The target was a response regulator transcription factor from Flavobacteriaceae, possibly a single domain of it.

Target sequence: MKHSVVIVDDHVIFSQALTSLINTFENFEVIYTCKNGIDLMDKLKFEKNIPDVILMDTNMPQMNGFESMKWISNNHPDLKVLALSLEESEYAIIKMLKAGAKGYLLKDIEKTELETALNELINSGFYHSSNVTKVLIKSVMNEEPEINLKDNEIKFMQLACSEMTYKEIADTMCLSPKTIDGYRDTLFEKLNVKNRTGLVIYAIKNKFFAV

Starting antibody Fv, numbered sequentially along each chain: VH: EVQLQESGPSLVKPSQTLSLTCSVTGDSISNNAWSWIRKFPGNKLEYMGYIRYSGTTLYHPSLKSRISITRDTSKNQYYLQLNSVTTEDTATYYCASYGLDVWGAGTTVTVSS VL: DIVLTQSPATLSVTPGDSVSLSCRASQSIYKVLHWYQQKSHESPRLLIKYASRLESGIPSRFSGSGSGTDFTLSINSVETEDFGMYFCQQEFQAVVTFGGGTKLEIK

Here is the predicted structure of the unmutated complex.
């Protein structure tokens, strides 16, 4: 008896390779692939298209993996979804699992671990690697998730702790104003702050800037 | 071409059960999930619920105690049953595919003594 | 429940006018919003899925835009056949809901 698998990923070559790999597993068969969350929603309107397992990319255009996972949780709560991602930040992992994903896998996962993950998902209803398990334990103990800041994001935040305008920060970093706006918007989202004042307070509290 | 046709009584007395049939042609009902929607006087649309081929149903929370959606695959039909109706259940009732891209013509049901 | 608020309730126009109809959701539904037209004595007809995807057979004068909570249906150069009711519908939650409708009528 083979369990049905659906792959949701906007990268055609990756989807084809993953299909070929999964089809070598004794207990699994890929029945179709989707390019994004909207494509998946259209497919799932028909009973014949409902799979046992979905492998879903977290980073997709139009409707990303998190948004798609929320939709699945609202409309197909019994569907088992493993997130696939290039990103391994604790925040991203917790966000997807709280949205209802039954596991979080990195796209560079080895064949034997992928097969193990699929089997454990069918048998136990979820799969959590040792790294994801550590993240879950930290979350249960009310520890804050690790926020991964890139070097330029840190530099921008440090410069934002001054009287410099964003234009002056861009000049200092030798970057365009648009790039600086991007770092600002990304940090406001990552750090859950509303404005530059909030960003400065965060930087001081977390020792990114000494007063 | 998939076609849906509602049938049933046009008048039902308060406290009785409203029973409607949707006949599907042009496709097997086993290939889809199927919905009931109603439109009240004043043009308000309400999604009532659906049934999947597996028999799994989902109902609007306000109707959950009174509604039943069933099917008969041998007749290619699915059904609406709404118990204990009141005058507030007076509406035009539509059957539709799950995706709401194919609708029946609708049947008007008046609940009156 | 996700509440969809449509405005205006009634829009009176002359054929040839261009119009925009608004639908606002009580919480983000991302792009999972659909638009329907219903003419007198007819069943609803799907116009647009996922905020902006025009359905097959629908004239190109219809278009949709928006995401999150704010959505717009636009009709460029209204024709006499376009008068009737317009409804938005969300499919983000399993129990779908409809907006209250906008009546497009001849002035």
């Amino acid at each position: 008896m083979k369990h049905s698998v659906v792959i949701v990923d906007d990268h055609v070559i990756f989807s084809q390779a993953l299909t070929s790999l999964i089809n070598t597993f004794e207990n699994f068969e890929v029945i179709y692939t989707c390019k994004n969350g909207i494509d998946l929603m259209d497919k799932l309107k028909f009973e014949k298209n409902i799979p046992d397992v979905i492998l879903m990319d977290t980073n997709m255009p139009q409707m990303n993996g998190f948004e798609s996972m929320k939709w699945i949780s609202n409309n197909h709560p019994d569907l088992k979804v493993l997130a696939l991602s290039l990103e391994e930040s604790e925040y991203a992992i917790i966000k997807m699992l709280k949205a209802g994903a039954k596991g979080y896998l990195l796209k560079d996962i080895e064949k034997t671990e992928l097969e193990t993950a699929l089997n454990e998902l069918i048998n136990s209803g979820f799969y959590h690697s040792s790294n994801v398990t550590k993240v879950l334990i930290k979350s249960v103990m009310n520890e804050e998730p690790e926020i991964n800041l890139k070097d330029n994001e840190i530099k921008f935040m440090q410069l934002a702790c001054s009287e410099m305008t964003y234009k002056e920060i861009a000049d200092t970093m030798c970057l365009s104003p648009k790039t600086i706006d991007g770092y600002r918007d990304t940090l406001f989202e990552k750090l859950n702050v509303k404005n530059r004042t909030g960003l400065v307070i965060y930087a001081i509290k977390n020792k990114f800037f000494a007063v | 071409e998939v076609q849906l046709q509602e049938s049933g009584p046009s008048l039902v007395k308060p406290s009785q059960t409203l029973s409607l049939t949707c006949s599907v042609t042009g496709d097997s009902i086993s290939n889809n999930a199927w919905s009931w929607i109603r439109k009240f006087p004043g043009n308000k649309l309400e999604y009532m619920g659906y049934i999947r081929y597996s028999g799994t149903t989902l109902y609007h929370p306000s109707l959950k105690s009174r509604i039943s959606i069933t099917r008969d695959t041998s007749k290619n039909q699915y059904y609406l049953q709404l118990n204990s109706v009141t005058t507030e259940d007076t509406a035009t009732y539509y059957c539709a595919s799950y995706g709401l891209d194919v609708w029946g013509a609708g049947t008007t049901v008046t609940v009156s003594s | 429940d996700i509440v969809l608020t449509q405005s205006p309730a009634t829009l009176s126009v002359t054929p040839g006018d261009s119009v925009s109809l608004s639908c606002r959701a009580s919480q983000s539904i991302y792009k999972v919003l659909h638009w329907y037209q219903q003419k007198s004595h007819e069943s609803p007809r799907l116009l647009i899925k996922y905020a902006s995807r025009l359905e097959s057979g629908i004239p190109s004068r219809f278009s949709g835009s928006g995401s999150g909570t704010d959505f717009t249906l636009s009709i460029n150069s209204v024709e006499t056949e376009d008068f009737g009711m317009y409804f938005c519908q969300q499919e983000f939650q399993a129990v779908v809901t409809f907006g209250g409708g906008t009546k497009l009528e001849i002035k």

All structures and binding outcomes described here were computational predictions, and none was measured.

## Design 1: light 30 and 92

The first design combined light Y30→K and light F92→Q. In the starting antibody, Y30 in CDR-L1 rested against target E67, while F92 in CDR-L3 lay against target K70 and W71 and hydrogen-bonded to target N75 through its backbone.

The pair was predicted to be strongly deleterious, and the starting antibody remained the parent. No reliable pose emerged, so new contacts could not be assigned. Replacing both aromatic rings with flexible, polar side chains may have left this target helix poorly covered.

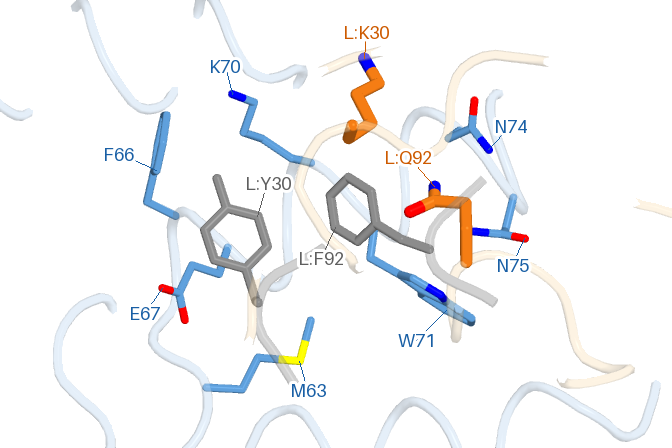
Light Y30→K and F92→Q near target E67, K70 and W71, with old side chains in gray, new ones in orange and target residues in blue. Here and below, any dashes link polar atoms that lie close in one sampled model; only those that persist from model to model count as bonds in the text.

## Design 2: heavy 53

Heavy Y53→N changed a CDR-H2 tyrosine that leaned on target E47.

This substitution was predicted to be beneficial, and the design became the parent. N53 stayed against E47 and added a hydrogen bond to it through its own backbone, although light A94 lost its backbone bond to target N75. The smaller side chain may have let the loop settle closer to the glutamate.

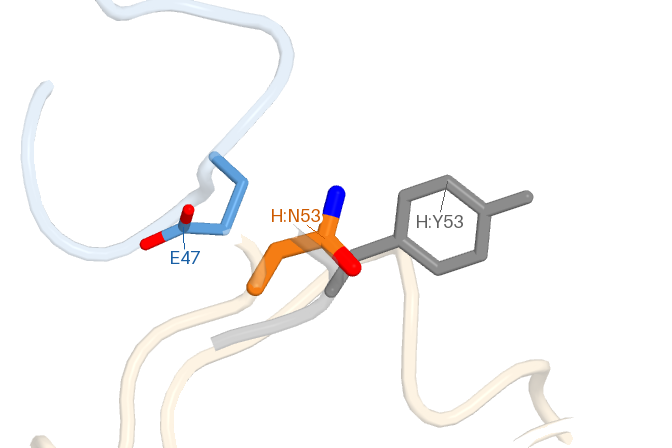
Heavy Y53→N beside target E47.

## Design 3: heavy 50 and 52

Heavy Y50→L and heavy R52→N both fell in CDR-H2. Y50 only grazed target N75, whereas R52 formed a salt bridge with target E47 and a hydrogen bond to the backbone of N75.

The prediction was strongly deleterious, and the parent was kept. The complex could not be modelled with confidence. Asparagine has neither the charge nor the reach of arginine, making the salt bridge a plausible casualty, though the leucine may also have contributed.

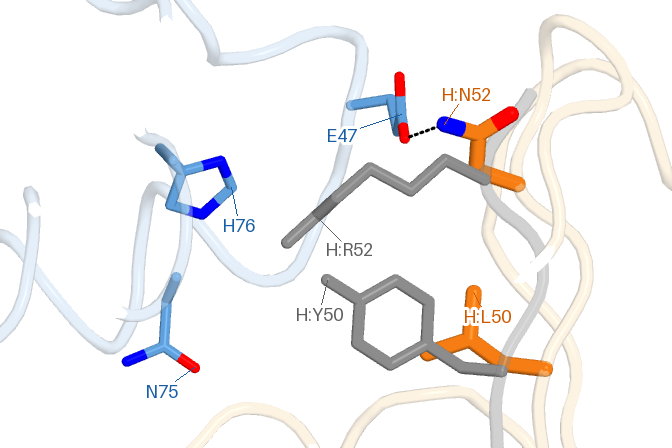
Heavy Y50→L and R52→N near target E47, N75 and H76.

## Design 4: heavy 32 and 98

Next came heavy N32→Y in CDR-H1 and heavy Y98→R in CDR-H3. N32 had brushed target K45, F46 and E47, and Y98 had lain against K45.

Together they were predicted to be beneficial, and both were carried forward. Y32 now rested against target F46, while R98 gave up the K45 contact and hydrogen-bonded to target N75. An aromatic partner for F46 and a long hydrogen-bond donor for N75 were both chemically reasonable, but their contributions could not be separated.

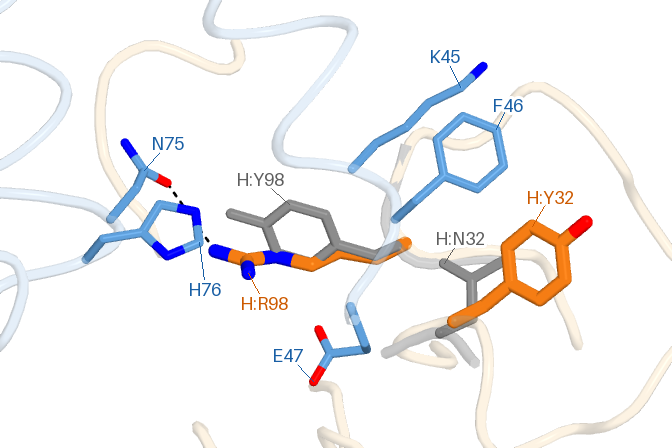
Heavy N32→Y and Y98→R near target K45, F46 and N75.

## Design 5: heavy 32 and 53, light 30 and 94

Heavy Y32→N and heavy N53→Y restored starting residues, alongside light Y30→D and light A94→P. In the parent, heavy Y32 touched target F46, heavy N53 touched target E47 and bonded to it through its backbone, light Y30 met target E67, and light A94 skimmed target N74 and N75.

This combination was predicted to be deleterious and was dropped. Heavy N32 still touched F46 and light P94 met N74, but heavy Y53 lacked the backbone bond to E47. Light D30 gained a salt bridge with target K70 while placing a negative charge beside E67. Elsewhere some contacts appeared, but heavy R52 and R98 lost their hydrogen bonds to target H76 and N75, respectively. Charge repulsion and the reversal of design 2 were both possible causes.

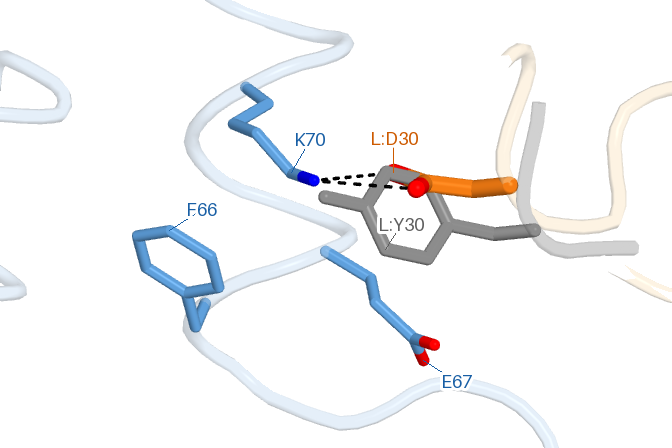
Light Y30→D near target E67 and K70.

## Design 6: light 30, 32, 50 and 92

This design carried light Y30→R, V32→I, Y50→I and F92→I. Y30 had contacted target E67, V32 target M41 and M63, and F92 target K70 and W71. Y50, in CDR-L2, had covered target I38, M41 and D42 and hydrogen-bonded to D42.

A strongly deleterious effect was predicted, so the parent stood. There was no trustworthy pose to inspect. The simultaneous removal of three aromatic rings probably cost much of the light chain's fit, but no single substitution could be blamed.

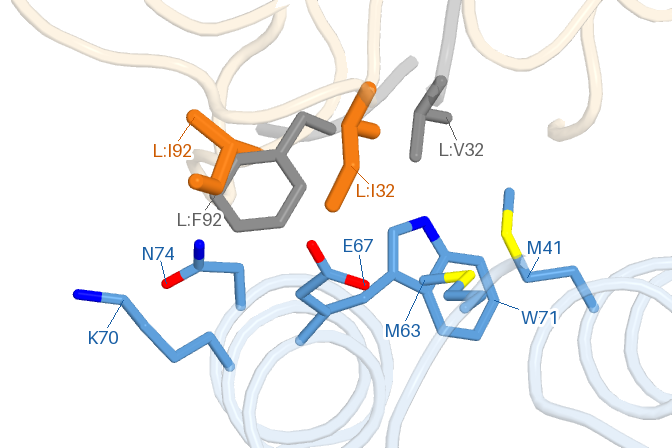
Light V32→I and F92→I near target M41, M63, K70 and W71.

## Design 7: heavy 30

Heavy S30→F put a large ring in CDR-H1, where the serine had made only glancing contact with target E47.

The substitution was predicted to be neutral and was not retained. F30 was just as marginal to the interface, so its ring apparently found nothing to bury against. Hydrogen bonds from heavy R52, N53 and R98 disappeared without a clear penalty, a caution against reading too much into any one modelled bond.

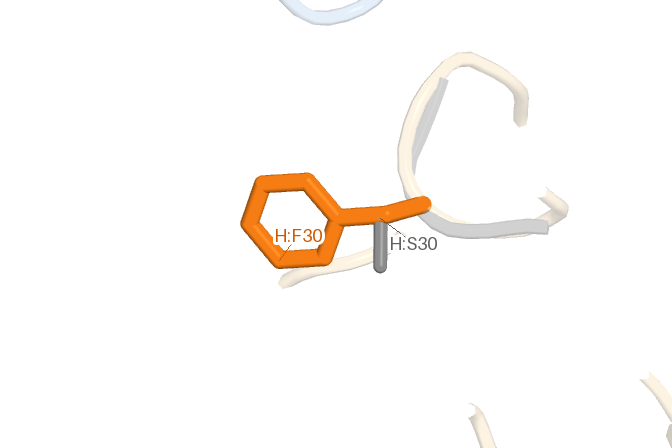
Heavy S30→F, with no target residue close enough to be drawn.

## Design 8: heavy 33

Heavy A33→K replaced another CDR-H1 residue at the fringe of target E47.

Its predicted effect was neutral, leaving the parent unchanged. K33 approached both target K45 and E47 loosely and formed no salt bridge. A positive charge near the glutamate seemed to offer little without the geometry to pair with it.

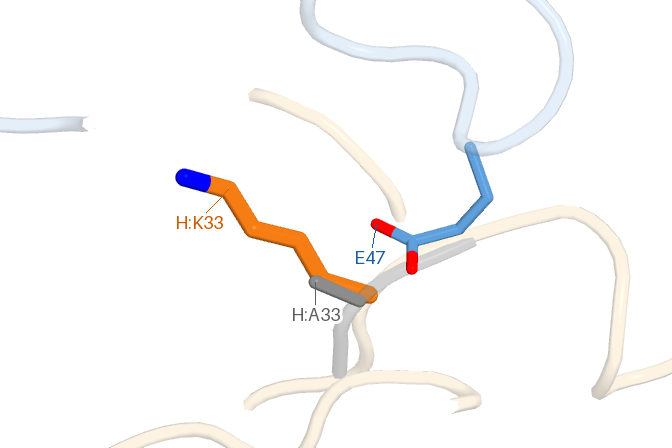
Heavy A33→K near target E47.

## Design 9: heavy 32 and light 32

Heavy Y32→R was paired with light V32→I. The tyrosine had rested against target F46, and the valine against target M41 and M63.

These substitutions were predicted to be neutral overall, and neither was kept. Heavy R32 maintained contact with F46 but brought its charge near target K45. Light I32 kept both methionines and also reached target W71, while heavy N53 lost its backbone bond to target E47. Either both changes were mild or their effects cancelled. Isoleucine's apparent fit here suggested that it had not been the main problem in design 6.

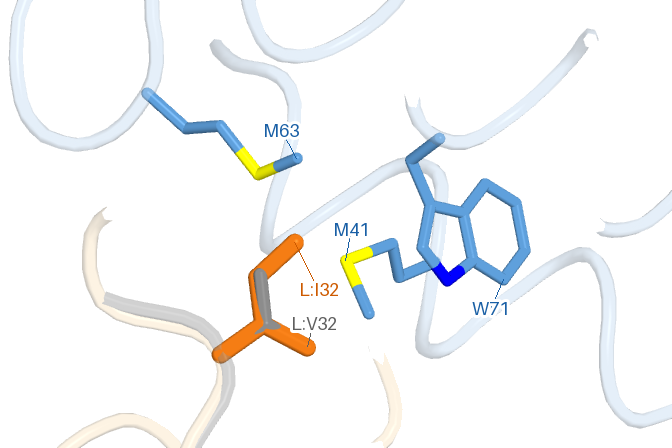
Light V32→I near target M41, M63 and W71, with the old binder superimposed on the new pose.

## Design 10: heavy 31 and 98, light 91 and 93

Heavy N31→S and heavy R98→Y were combined with light E91→W and light Q93→E in CDR-L3. Heavy N31 had shared a backbone-to-backbone hydrogen bond with target E47, and heavy R98 had bonded to target N75. Light E91 had bonded through its backbone to target W71, while light Q93 lay loosely by target N74 and N75.

The set was predicted to be beneficial, and this design became the parent. Light W91 kept the backbone bond and laid its ring against target K45 and W71. Heavy Y98 returned to K45 and hydrogen-bonded to target H76, which heavy R52 released. Heavy S31 and light E93 behaved like their predecessors. Nearby, heavy D101 met K45, light K49 formed a salt bridge with target D42, and light R53 touched target I38.

Aromatic rings suit the long hydrocarbon stem of a lysine, so enclosing K45 was a plausible source of the gain, although no substitution was isolated. Tyrosine's return also showed that arginine at heavy 98 was not essential.

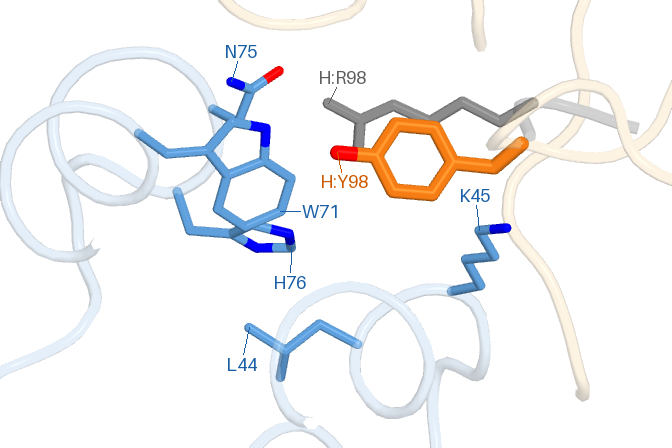
Heavy R98→Y near target K45, N75 and H76.

## Design 11: heavy 30 and 31, light 50 and 53

Heavy S30→T and S31→G accompanied light Y50→N and R53→T. Heavy S30 had grazed target E47, and S31 had bonded to it backbone to backbone. Light Y50 had spanned target I38, M41 and D42, while light R53 had touched I38 and formed a salt bridge with target D39.

The predicted outcome was deleterious, and the parent stayed. Heavy G31 preserved the backbone bond, but neither threonine made a consistent target contact, and light N50 reached only I38. The lost contacts were concentrated in CDR-L2, suggesting that its shorter side chains could no longer cover the target helix.

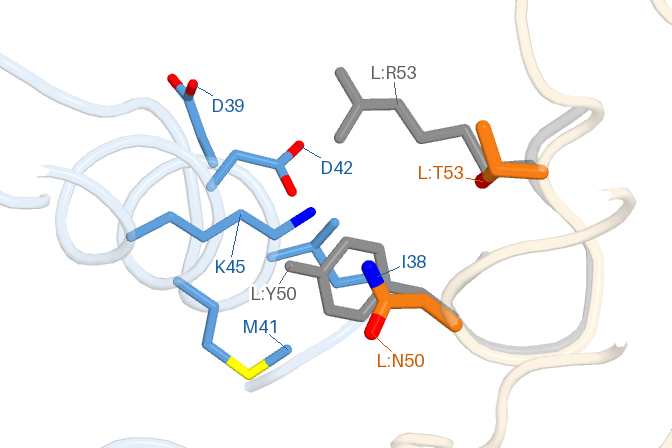
Light Y50→N and R53→T near target I38, D39, M41 and D42.

## Design 12: heavy 52 and light 91

Heavy R52→N was joined by light W91→K. R52 had held the salt bridge to target E47 and a bond to the backbone of target N75, while W91 had lain against target K45 and W71.

This pair was predicted to be strongly deleterious and was discarded. Heavy N52 scarcely reached E47, and light K91 retained only its backbone bond to W71. Heavy N53, Y98 and D101 also lost contacts. Removing a salt bridge and an aromatic surface together probably loosened both sites, though the share of each was unknown.

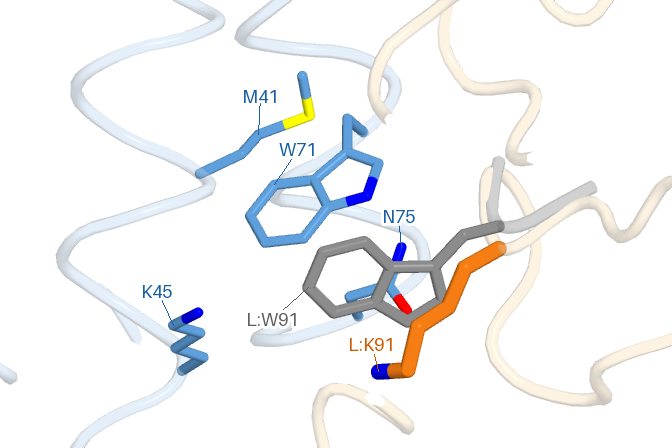
Light W91→K near target K45 and W71.

## Design 13: light 50

Light Y50→N was made alone, removing the ring that covered target I38, M41 and D42 and the hydroxyl suited to bonding with D42.

By itself it was predicted to be deleterious, so tyrosine was retained. N50 again touched only I38. Heavy Y98 lost contact with target K45, although heavy R52 regained its bond to target H76. Asparagine seemed too short to replace the tyrosine, and this substitution could have accounted for much of the decline in design 11.

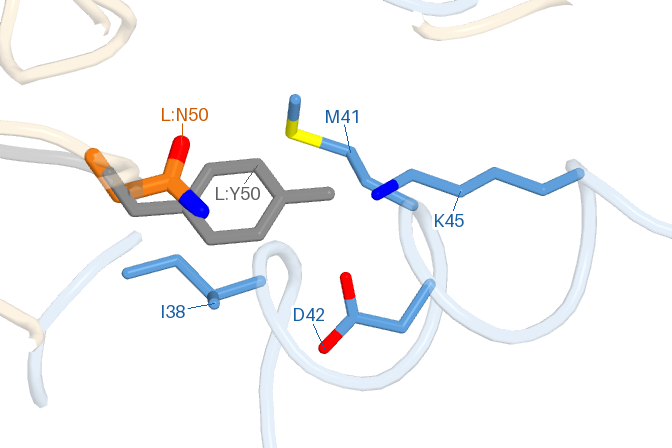
Light Y50→N near target I38, M41 and D42.

## Design 14: heavy 98 and light 50

Heavy Y98→F and light Y50→L each replaced a tyrosine. Heavy Y98 had touched target K45 and bonded to target H76, and light Y50 had covered target I38 and M41 and bonded to target D42.

The design was predicted to be strongly deleterious, and the parent was kept. Heavy F98 stayed against K45 but had no hydroxyl for H76, and light L50 reached only I38. Heavy D101 and light W91 lost K45, and light V32 lost target M63. Hydrophobicity alone apparently could not replace tyrosine's combination of reach and hydrogen bonding, though the two substitutions were confounded.

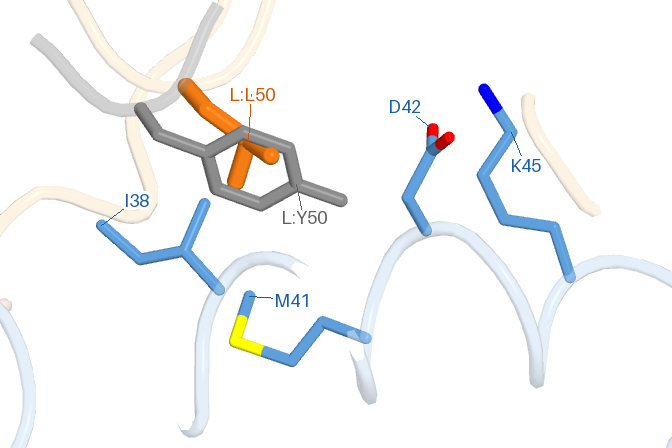
Light Y50→L near target I38, M41 and D42.

## The best design and the target's preferences

Design 10 was the best overall, predicted to bind far better than the starting antibody and modelled with a confident interface. It differed from the start by heavy N31→S, N32→Y and Y53→N, and light E91→W and Q93→E.

Final sequence: VH: EVQLQESGPSLVKPSQTLSLTCSVTGDSISSYAWSWIRKFPGNKLEYMGYIRNSGTTLYHPSLKSRISITRDTSKNQYYLQLNSVTTEDTATYYCASYGLDVWGAGTTVTVSS VL: DIVLTQSPATLSVTPGDSVSLSCRASQSIYKVLHWYQQKSHESPRLLIKYASRLESGIPSRFSGSGSGTDFTLSINSVETEDFGMYFCQQWFEAVVTFGGGTKLEIK

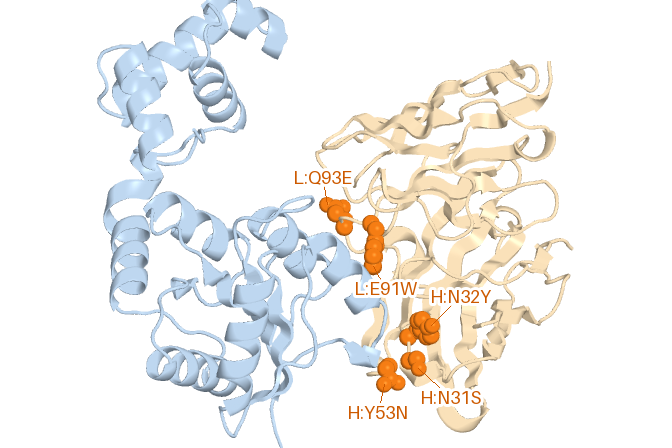
The whole final complex, with the target in pale blue, the binder in pale orange and side chains that differ from the start as orange spheres.

The predictions favored aromatic coverage of the target's helices, supported by well-placed polar groups. The clearest single-position evidence was for tyrosine at light 50, across target I38, M41 and D42, and for asparagine over tyrosine at heavy 53, beside target E47.

The other preferences rested on combined substitutions and modelled contacts. Target K45 was best accommodated by light W91 and heavy Y98, with heavy D101 supplying a salt bridge. Target E47 paired with the long, positive side chain of heavy R52, and target F46 with heavy Y32. On the light chain, the favored arrangement placed Y30 against target E67, F92 against target K70 and W71, valine or isoleucine at 32 against target M41 and M63, and the basic R53 and K49 opposite target D39 and D42.

Added bulk at heavy 30 or charge at heavy 33 brought no predicted gain. The predictions favored avoiding shorter side chains at light 50 and heavy 52, and avoiding combinations that stripped the aromatic rings from light 30, 91 or 92.